Mutating an antibody against an aryl-sulfate sulfotransferase

The target was an aryl-sulfate sulfotransferase from Alphaproteobacteria, possibly a single domain of it.

Target sequence: MPGTKRTSATGLHKRSVTLHGHATSVALEPAFWDALQLWAHEEGVSLAALIASIDRRREDGSLASALRLAVLAYAFAREPSR

Starting antibody Fv, numbered sequentially along each chain: VH: QVQLVQSGAEVKKPGSSVKVSCKASGGSISYSRTSWVRQAPGQGLEWMGGILPIAGLTNYAQKFQGRVTITADESTSTAYMELSSLRSEDTAVYYCARPRYLRDYTPLGLSVWGQGTLVTVSS VL: AIRMTQSPSSVSASVGDRVTITCRASQGSSNDRAWYQQKPGRAPKLLISTDNTLQSGVPSRFSGGGSGRGFTLTISSLQLEDFATYYCQQRDGSSYTFGQGTKVEIK

In silico complex, binder last:
């Protein structure tokens, strides 16, 4: 199945996550997937658990938009090393 | 530079509850895990639990499951720890603490600590 | 939860001595380790964190070591300001476990 996920060189990657007992497809650029994975690892939770928690707090907009905004805020809260 | 400032000392009777606050100044609490750690007189450090407010994630040490509730108010940058059904053994200094997150490196030890809140449980 | 065994419980030493404190985790889960110093009436201070990284402002006489389930804090030449209690810590997922502490007393 190599290449099917690479439908765009601008990098949307779809992944299925189970939320509230239902499979949900989410498409994000790799940098956002990488950031979510790092964040979940830092918090000691599964990627699905982190996504579900962010989903539970979202109000309007798509889940993908909520995840990108959460990642952006998370990234800005981190301090530069130098 | 984030500082954590905690509410003042409290004296409580057995069976009651206490709610200790932890206000972050110079930064937001939303994107960092805030942990609660207590220390009874002459004893060691004991982790109680923590919260990551932006994701609404909480976890508790098994010893405190059922008695501790940790919450956050992002609008005031304040975390709270409530311990119910207090006993004399709960007399301790209660700390809030968090790591300092860096973009290139995350030292996940607890580098930022509040000043501590003494809770005394006596009849 | 991970059980931590910290030794010794106390040590009495002179200025200039080398002091080594050891922690052992009860299980093989161990990605993050830390060492803290605490003086009476004060909050703990992080000395060493992930990959034995010395925190800003901590003197170079402090170092971390060890591997697997055992890890160490070494003070290569004890100073008067090092009188304190030291705690190890193991992070496992979102949980933290502390050792019971080692009191370092200056003779």
């Amino acid at each position: 199945m190599p290449g099917t996920k690479r439908t765009s060189a601008t990098g949307l990657h779809k992944r299925s996550v189970t939320l509230h007992g239902h499979a949900t497809s989410v498409a994000l650029e790799p940098a956002f997937w990488d950031a979510l994975q790092l964040w979940a690892h830092e918090e000691g939770v599964s990627l699905a658990a982190l996504i579900a928690s962010i989903d539970r707090r979202r109000e309007d907009g798509s889940l993908a938009s909520a995840l990108r905004l959460a990642v952006l805020a998370y990234a800005f809260a981190r301090e530069p090393s130098r | 530079q984030v500082q954590l400032v905690q509410s003042g000392a409290e004296v409580k009777k057995p069976g009651s509850s206490v709610k200790v606050s932890c206000k972050a100044s110079g930064g937001s609490i939303s994107y960092s895990r805030t942990s609660w750690v207590r220390q009874a007189p002459g004893q060691g450090l004991e982790w109680m639990g923590g919260i990551l407010p932006i994701a609404g994630l909480t976890n508790y040490a098994q010893k405190f499951q059922g008695r501790v509730t940790i919450t956050a108010d992002e609008s005031t940058s304040t975390a709270y720890m409530e311990l119910s059904s207090l006993r004399s053994e709960d007399t301790a200094v209660y700390y809030c603490a968090r790591p300092r997150y860096l973009r290139d490196y995350t030292p996940l030890g607890l580098s930022v600590w509040g000043q501590g809140t003494l809770v005394t449980v006596s009849s | 939860a991970i059980r931590m065994t910290q030794s010794p419980s106390s040590v009495s030493a002179s200025v200039g001595d080398r002091v080594t404190i050891t922690c052992r985790a009860s299980q093989g889960s161990s990605n993050d380790r830390a060492w803290y110093q605490q003086k009476p009436g004060r909050a703990p201070k992080l000395l060493i964190s992930t990959d034995n990284t010395l925190q800003s402002g901590v003197p170079s006489r402090f170092s971390g070591g060890g591997s697997g389930r055992g890890f160490t804090l070494t003070i290569s030449s004890l100073q008067l300001e090092d009188f304190a209690t030291y705690y190890c810590q193991q992070r496992d997922g979102s949980s933290y476990t502390f050792g019971q502490g080692t009191k370092v007393e200056i003779k």

None of these antibodies was made or tested, so every structure and outcome is a prediction.

The first trial changed heavy Asp104 to Tyr, heavy Tyr105 to Ile and light Arg91 to Tyr, and it ranked worse than the starting design, its parent. Asp104 had hydrogen-bonded to target Ser81 and Arg91 to the backbone of target Glu42, while Tyr105 had no stable contact. The variant could not be placed reliably, so the loss of those bonds is only a possible cause.

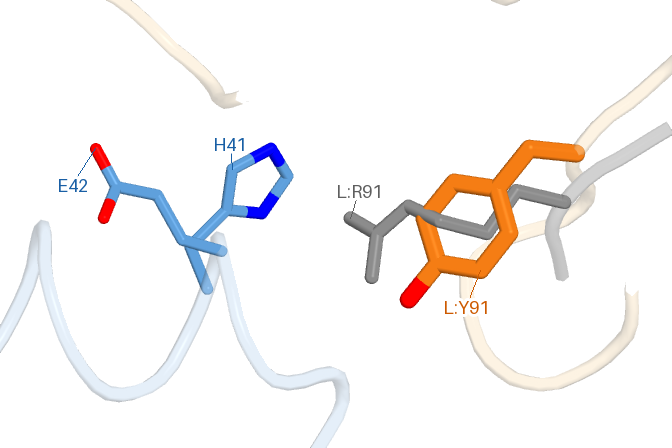
Light Arg91 to Tyr beside target His41 and Glu42, with the old side chain gray, the new one orange and the target's residues blue. These views use one predicted model apiece and draw its polar contacts as dashes; a bond that most other predictions lack is treated as absent in the text.

Heavy Pro53 to Arg and heavy Arg103 to Pro also ranked worse, with an uncertain binding position. Pro53 had made a backbone hydrogen bond to target Arg57. Arg103 had bonded to target Arg78 and paired its backbone with that of target Glu79. Proline has no backbone NH to donate, which may have disrupted that pairing.

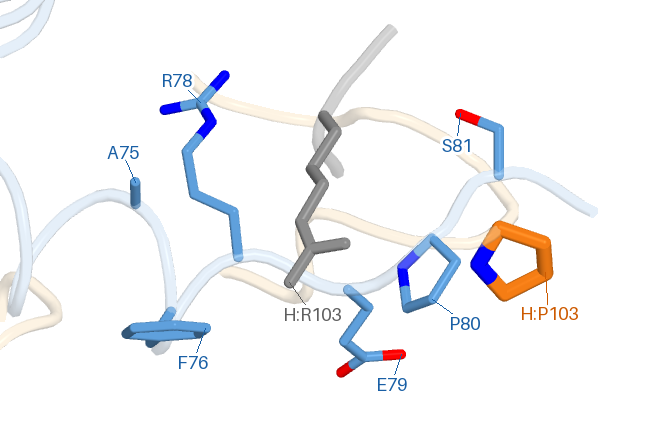
Heavy Arg103 to Pro, laid onto the parent's pose, near target Arg78, Glu79 and Pro80.

Changing heavy Gly56 to Ser and heavy Arg100 to Tyr gave a design that ranked worse. Gly56 had only grazed target Arg56 and Arg57, but Arg100 had formed a salt bridge with target Glu79. No dependable pose emerged, though a neutral tyrosine could not have kept that charge pair.

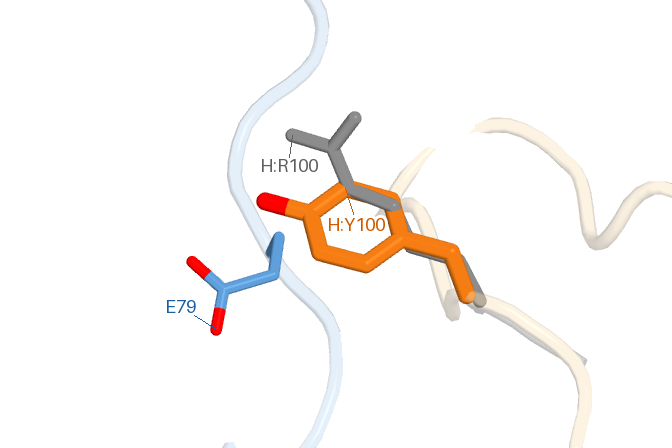
Heavy Arg100 to Tyr beside target Glu79.

With heavy Arg33 to Gln and heavy Ile54 to Phe, the antibody ranked better and became the new parent. Gln33 traded a salt bridge with target Glu43 for a backbone hydrogen bond to it. Phe54 kept the old contact with target Trp39 and the backbone bond to Arg57, and also lay against target Ile54 and Arg57. Heavy Tyr31 gained contact with Trp39, while contacts with target Ser53 were lost. Fuller coverage of the hydrophobic surface around Trp39 plausibly helped.

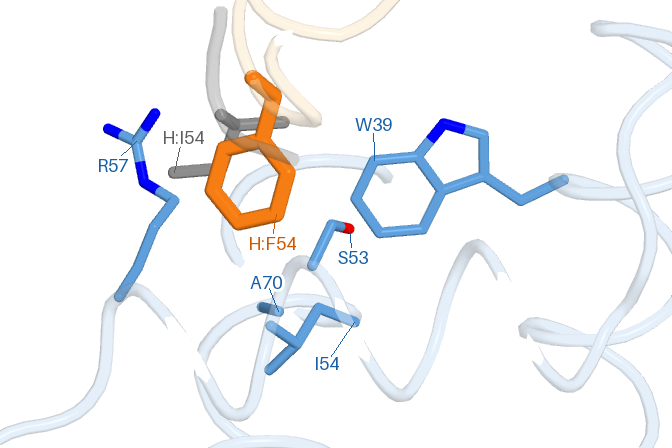
Heavy Ile54 to Phe among target Trp39, Ser53, Ile54, Arg57 and Ala70.

The next trial, heavy Leu52 to Asn with heavy Phe54 to Asp, ranked far worse. Leu52 had rested against target Glu43, and Phe54 against the Trp39 patch. The variant's placement was unreliable, but bringing a carboxylate onto that greasy surface would probably be costly, since it must shed water to get there.

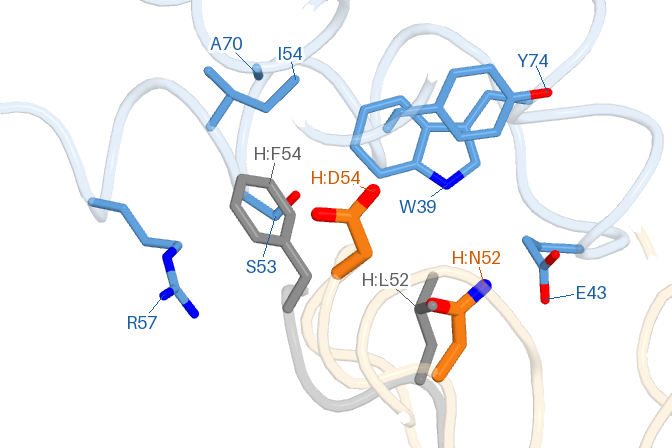
Heavy Phe54 to Asp and Leu52 to Asn, laid onto the parent's pose, near target Trp39, Glu43, Ile54 and Arg57.

Heavy Arg103 to Leu together with heavy Thr106 to Lys ranked worse. Leu103 kept the backbone pairing with target Glu79 and the contact with Pro80, but no longer leaned on Arg78. Thr106 had hydrogen-bonded to target Glu42 and Arg78, whereas Lys106 found no lasting partner. A short hydroxyl side chain may suit that spot better than a long, flexible one, even with an acid nearby.

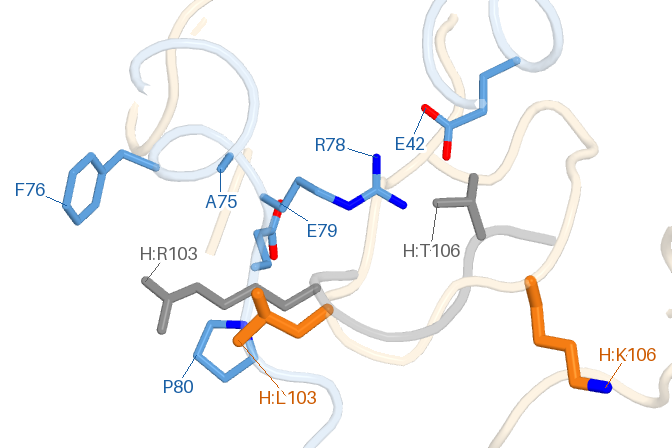
Heavy Arg103 to Leu and Thr106 to Lys near target Glu42, Arg78, Glu79 and Pro80.

A trial combining heavy Ser32 to Asp, heavy Leu52 to Gln and light Gly93 to Glu ranked far worse. Ser32 and Leu52 had sat by target Glu43, and Gly93 had brushed the adjacent Gly44. Adding acids beside an acidic patch may have caused repulsion, although no trustworthy pose was available to show it.

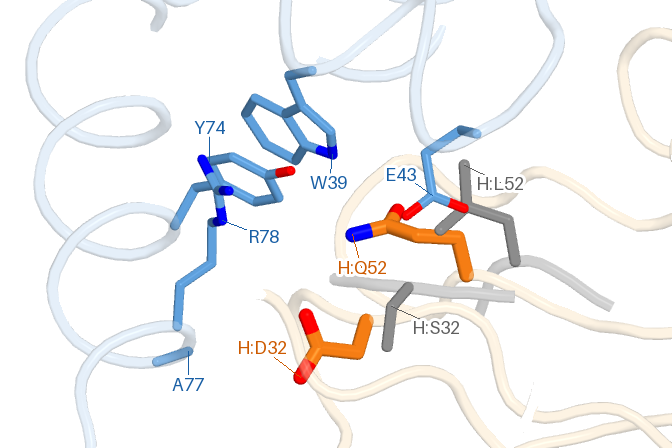
Heavy Leu52 to Gln and Ser32 to Asp near target Trp39, Glu43 and Tyr74.

Enlarging heavy Phe54 to Trp and heavy Ala55 to Tyr left the design ranking far worse. Trp54 kept the phenylalanine's contacts and reached target Ala70. Tyr55 hydrogen-bonded to target Trp39 and spread over Glu43, Val45, Leu50 and Ser53. Heavy Tyr31 lost its backbone bond to Trp39 and a few other contacts went, but the contacts hardly explain so large a drop. Adjacent bulky rings may have crowded the site.

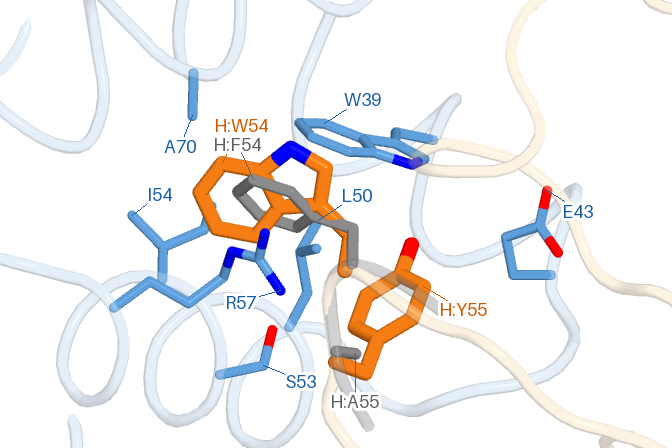
Heavy Phe54 to Trp and Ala55 to Tyr near target Trp39, Leu50, Ser53 and Ala70.

Heavy Leu102 to Arg and heavy Tyr105 to Ser ranked better and were carried forward. Arg102 retained the leucine's backbone bond to target Arg78 and its contact with Glu79, adding a salt bridge to Glu79 and a hydrogen bond to the Pro80 backbone. Ser105 made a backbone bond to Arg78, which the tyrosine had only skimmed. Either mutation could have helped by securing the heavy CDR3 loop along this stretch of the target's tail.

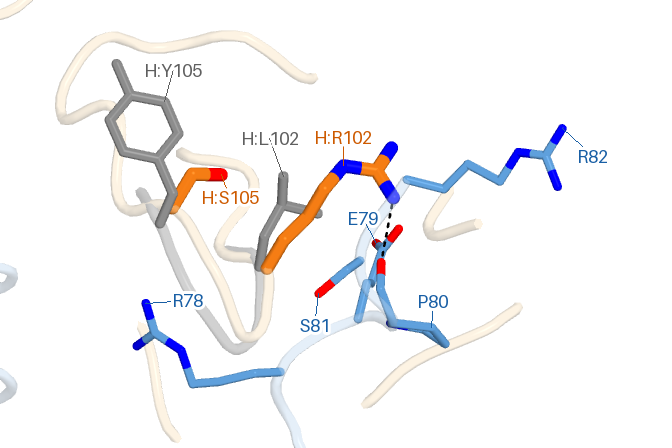
Heavy Leu102 to Arg and Tyr105 to Ser along target Arg78 to Arg82.

The trial of heavy Phe54 to Thr, heavy Ala55 to Phe and heavy Tyr101 to Arg ranked better and supplied the next parent. Thr54 gave up the ring's contacts but kept the backbone bond to target Arg57. Phe55 took over much of that surface, settling against target Trp39, Leu50, Ser53 and Ile54. Given the earlier Trp54 and Tyr55 result, the site may prefer just one ring across these positions.

Arg101 preserved the tyrosine's bonds to the backbones of target Glu42 and Glu79 and added salt bridges to Glu42 and Glu43, though it lay near the like-charged Arg78. Light Ser56 also gained a hydrogen bond to target Arg82. The credit cannot be divided among the mutations.

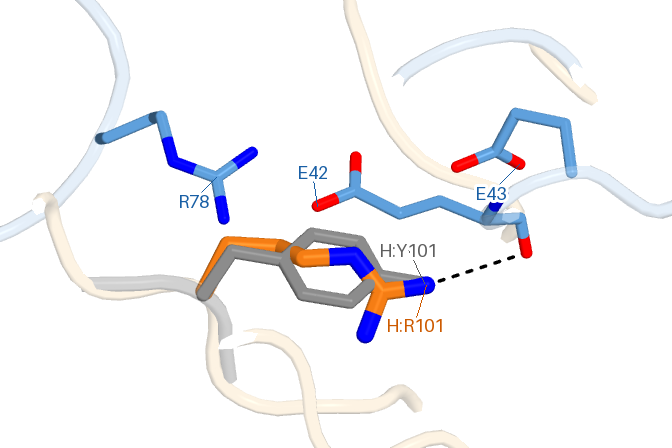
Heavy Tyr101 to Arg beside target Glu42, Glu43 and Arg78.

Heavy Pro53 to Ala, heavy Arg102 to Gln and light Ser94 to Gln ranked worse as a set. Ala53 lost a faint contact with target Arg57, and Gln94 picked up target Val45. Gln102 kept the hydrogen bonds to target Arg78 and Pro80 but no longer lay against Glu79 and Arg82. That loss may have outweighed the relief of removing a positive charge near Arg82.

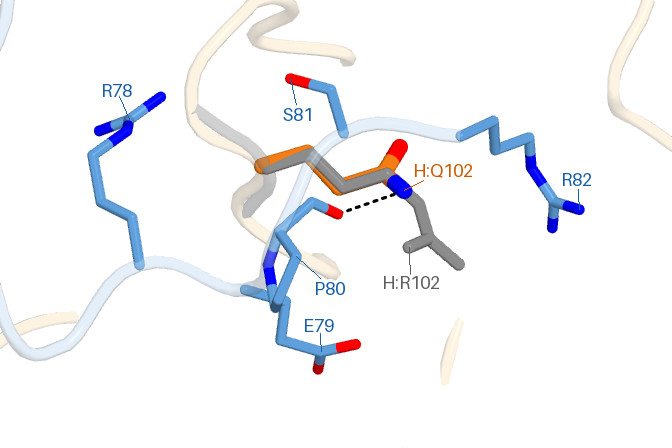
Heavy Arg102 to Gln along target Arg78 to Arg82.

Mutating heavy Ser32 to Lys, Arg100 to Asn and Asp104 to His produced a design that ranked far worse. Asn100 lost the salt bridge to target Glu79, His104 scarcely reached Ser81, where Asp104 had rested, and Lys32 made only glancing contacts. Elsewhere some hydrophobic contacts appeared, but heavy Tyr31 and Gln33 lost their backbone bonds. Both replacements of Arg100 had now accompanied a drop, suggesting that its charge mattered.

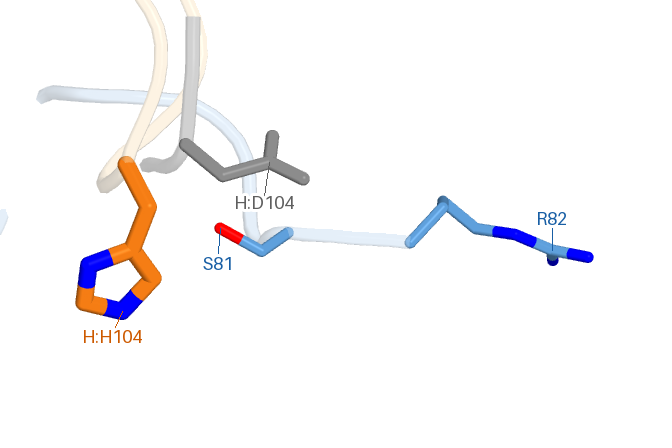
Heavy Asp104 to His beside target Ser81 and Arg82.

Heavy Phe55 to Asn, Arg103 to Asn and Ser105 to Arg likewise ranked far worse. Of the phenylalanine's partners, Asn55 kept only target Ser53. Asn103 held the backbone pairing with target Glu79 but let go of Pro80. Arg105 lost the bond to target Arg78, and heavy Thr106 lost its bond to Glu42. Both the hydrophobic patch and the tail seemed less well held.

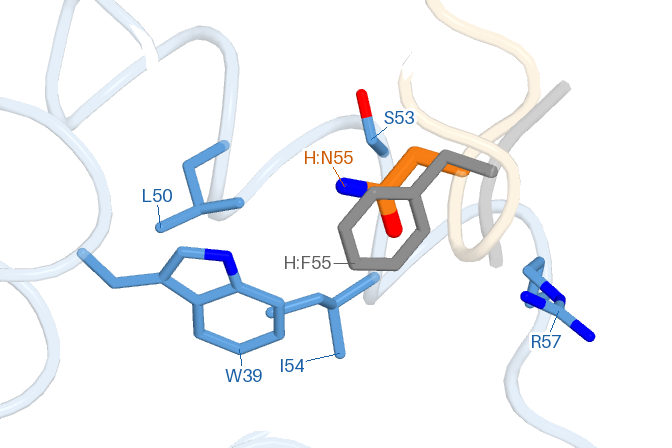
Heavy Phe55 to Asn near target Trp39, Leu50, Ser53 and Ile54.

Pairing heavy Tyr31 to Phe with heavy Ser32 to Asp gave a design that ranked far worse and had no reliable pose. Tyr31 had nestled among target Trp39, Ala73, Tyr74 and Ala77, with a backbone bond to Trp39. Phenylalanine lacks only the hydroxyl, while Asp32 again put an acid near target Glu43. Either could have been responsible.

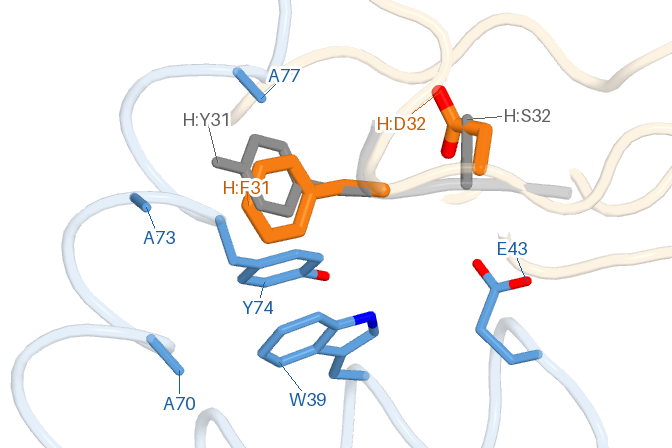
Heavy Tyr31 to Phe and Ser32 to Asp near target Trp39, Glu43, Ala73, Tyr74 and Ala77.

Heavy Phe55 to Arg with light Ser94 to Ala ranked far worse. Arg55 touched target Val45 and Ser53 but left Trp39, Leu50 and Ile54. Ala94 gained a backbone bond with target Gly44, while light Ser56 lost its bond to Arg82. As with asparagine, a polar side chain at heavy 55 appeared a poor substitute for the ring.

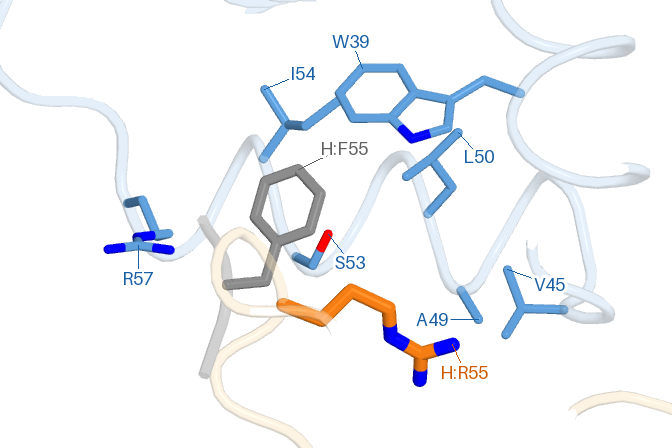
Heavy Phe55 to Arg near target Trp39, Val45, Leu50, Ser53 and Ile54.

The best design overall came from the tenth trial. It ranked far better than the start and had a confidently predicted interface. It differed from the start by Gln33, Thr54, Phe55, Arg101, Arg102 and Ser105, all in the heavy chain.

Final sequence: VH: QVQLVQSGAEVKKPGSSVKVSCKASGGSISYSQTSWVRQAPGQGLEWMGGILPTFGLTNYAQKFQGRVTITADESTSTAYMELSSLRSEDTAVYYCARPRRRRDSTPLGLSVWGQGTLVTVSS VL: AIRMTQSPSSVSASVGDRVTITCRASQGSSNDRAWYQQKPGRAPKLLISTDNTLQSGVPSRFSGGGSGRGFTLTISSLQLEDFATYYCQQRDGSSYTFGQGTKVEIK

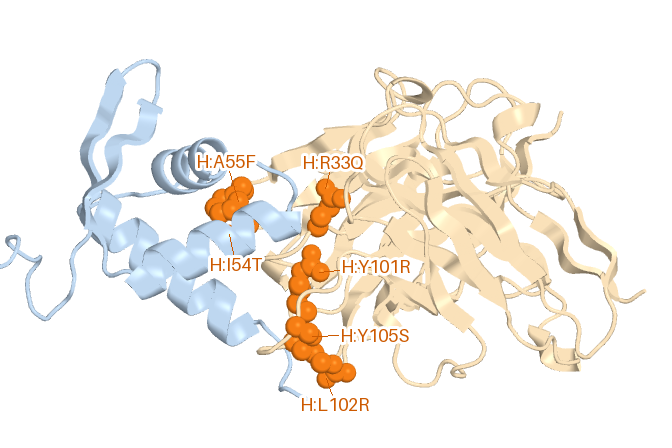
The whole final complex, with the target pale blue, the antibody pale orange and the side chains that differ from the start as orange spheres.

The predictions favored aromatic cover around target Trp39, with heavy Tyr31 on the Ala73 and Tyr74 side and heavy Phe55 against Leu50 and Ile54, next to a small residue at heavy 54. They favored arginines at heavy 100 and 102 by target Glu79, and at heavy 101 by Glu42 and Glu43. Along the target's tail, they favored backbone bonds from heavy 101 to 103, with Arg103 and Asp104 retained and small hydroxyl residues at heavy 105 and 106. Light Arg91 and Ser56 added hydrogen bonds at the edges.

Since mutations always came in groups, these preferences are inferences. On that basis, the predictions argued against charged replacements at heavy 32, an acid at heavy 54, polar side chains at heavy 55, bulky rings at both 54 and 55, and giving up the arginines that face Glu79.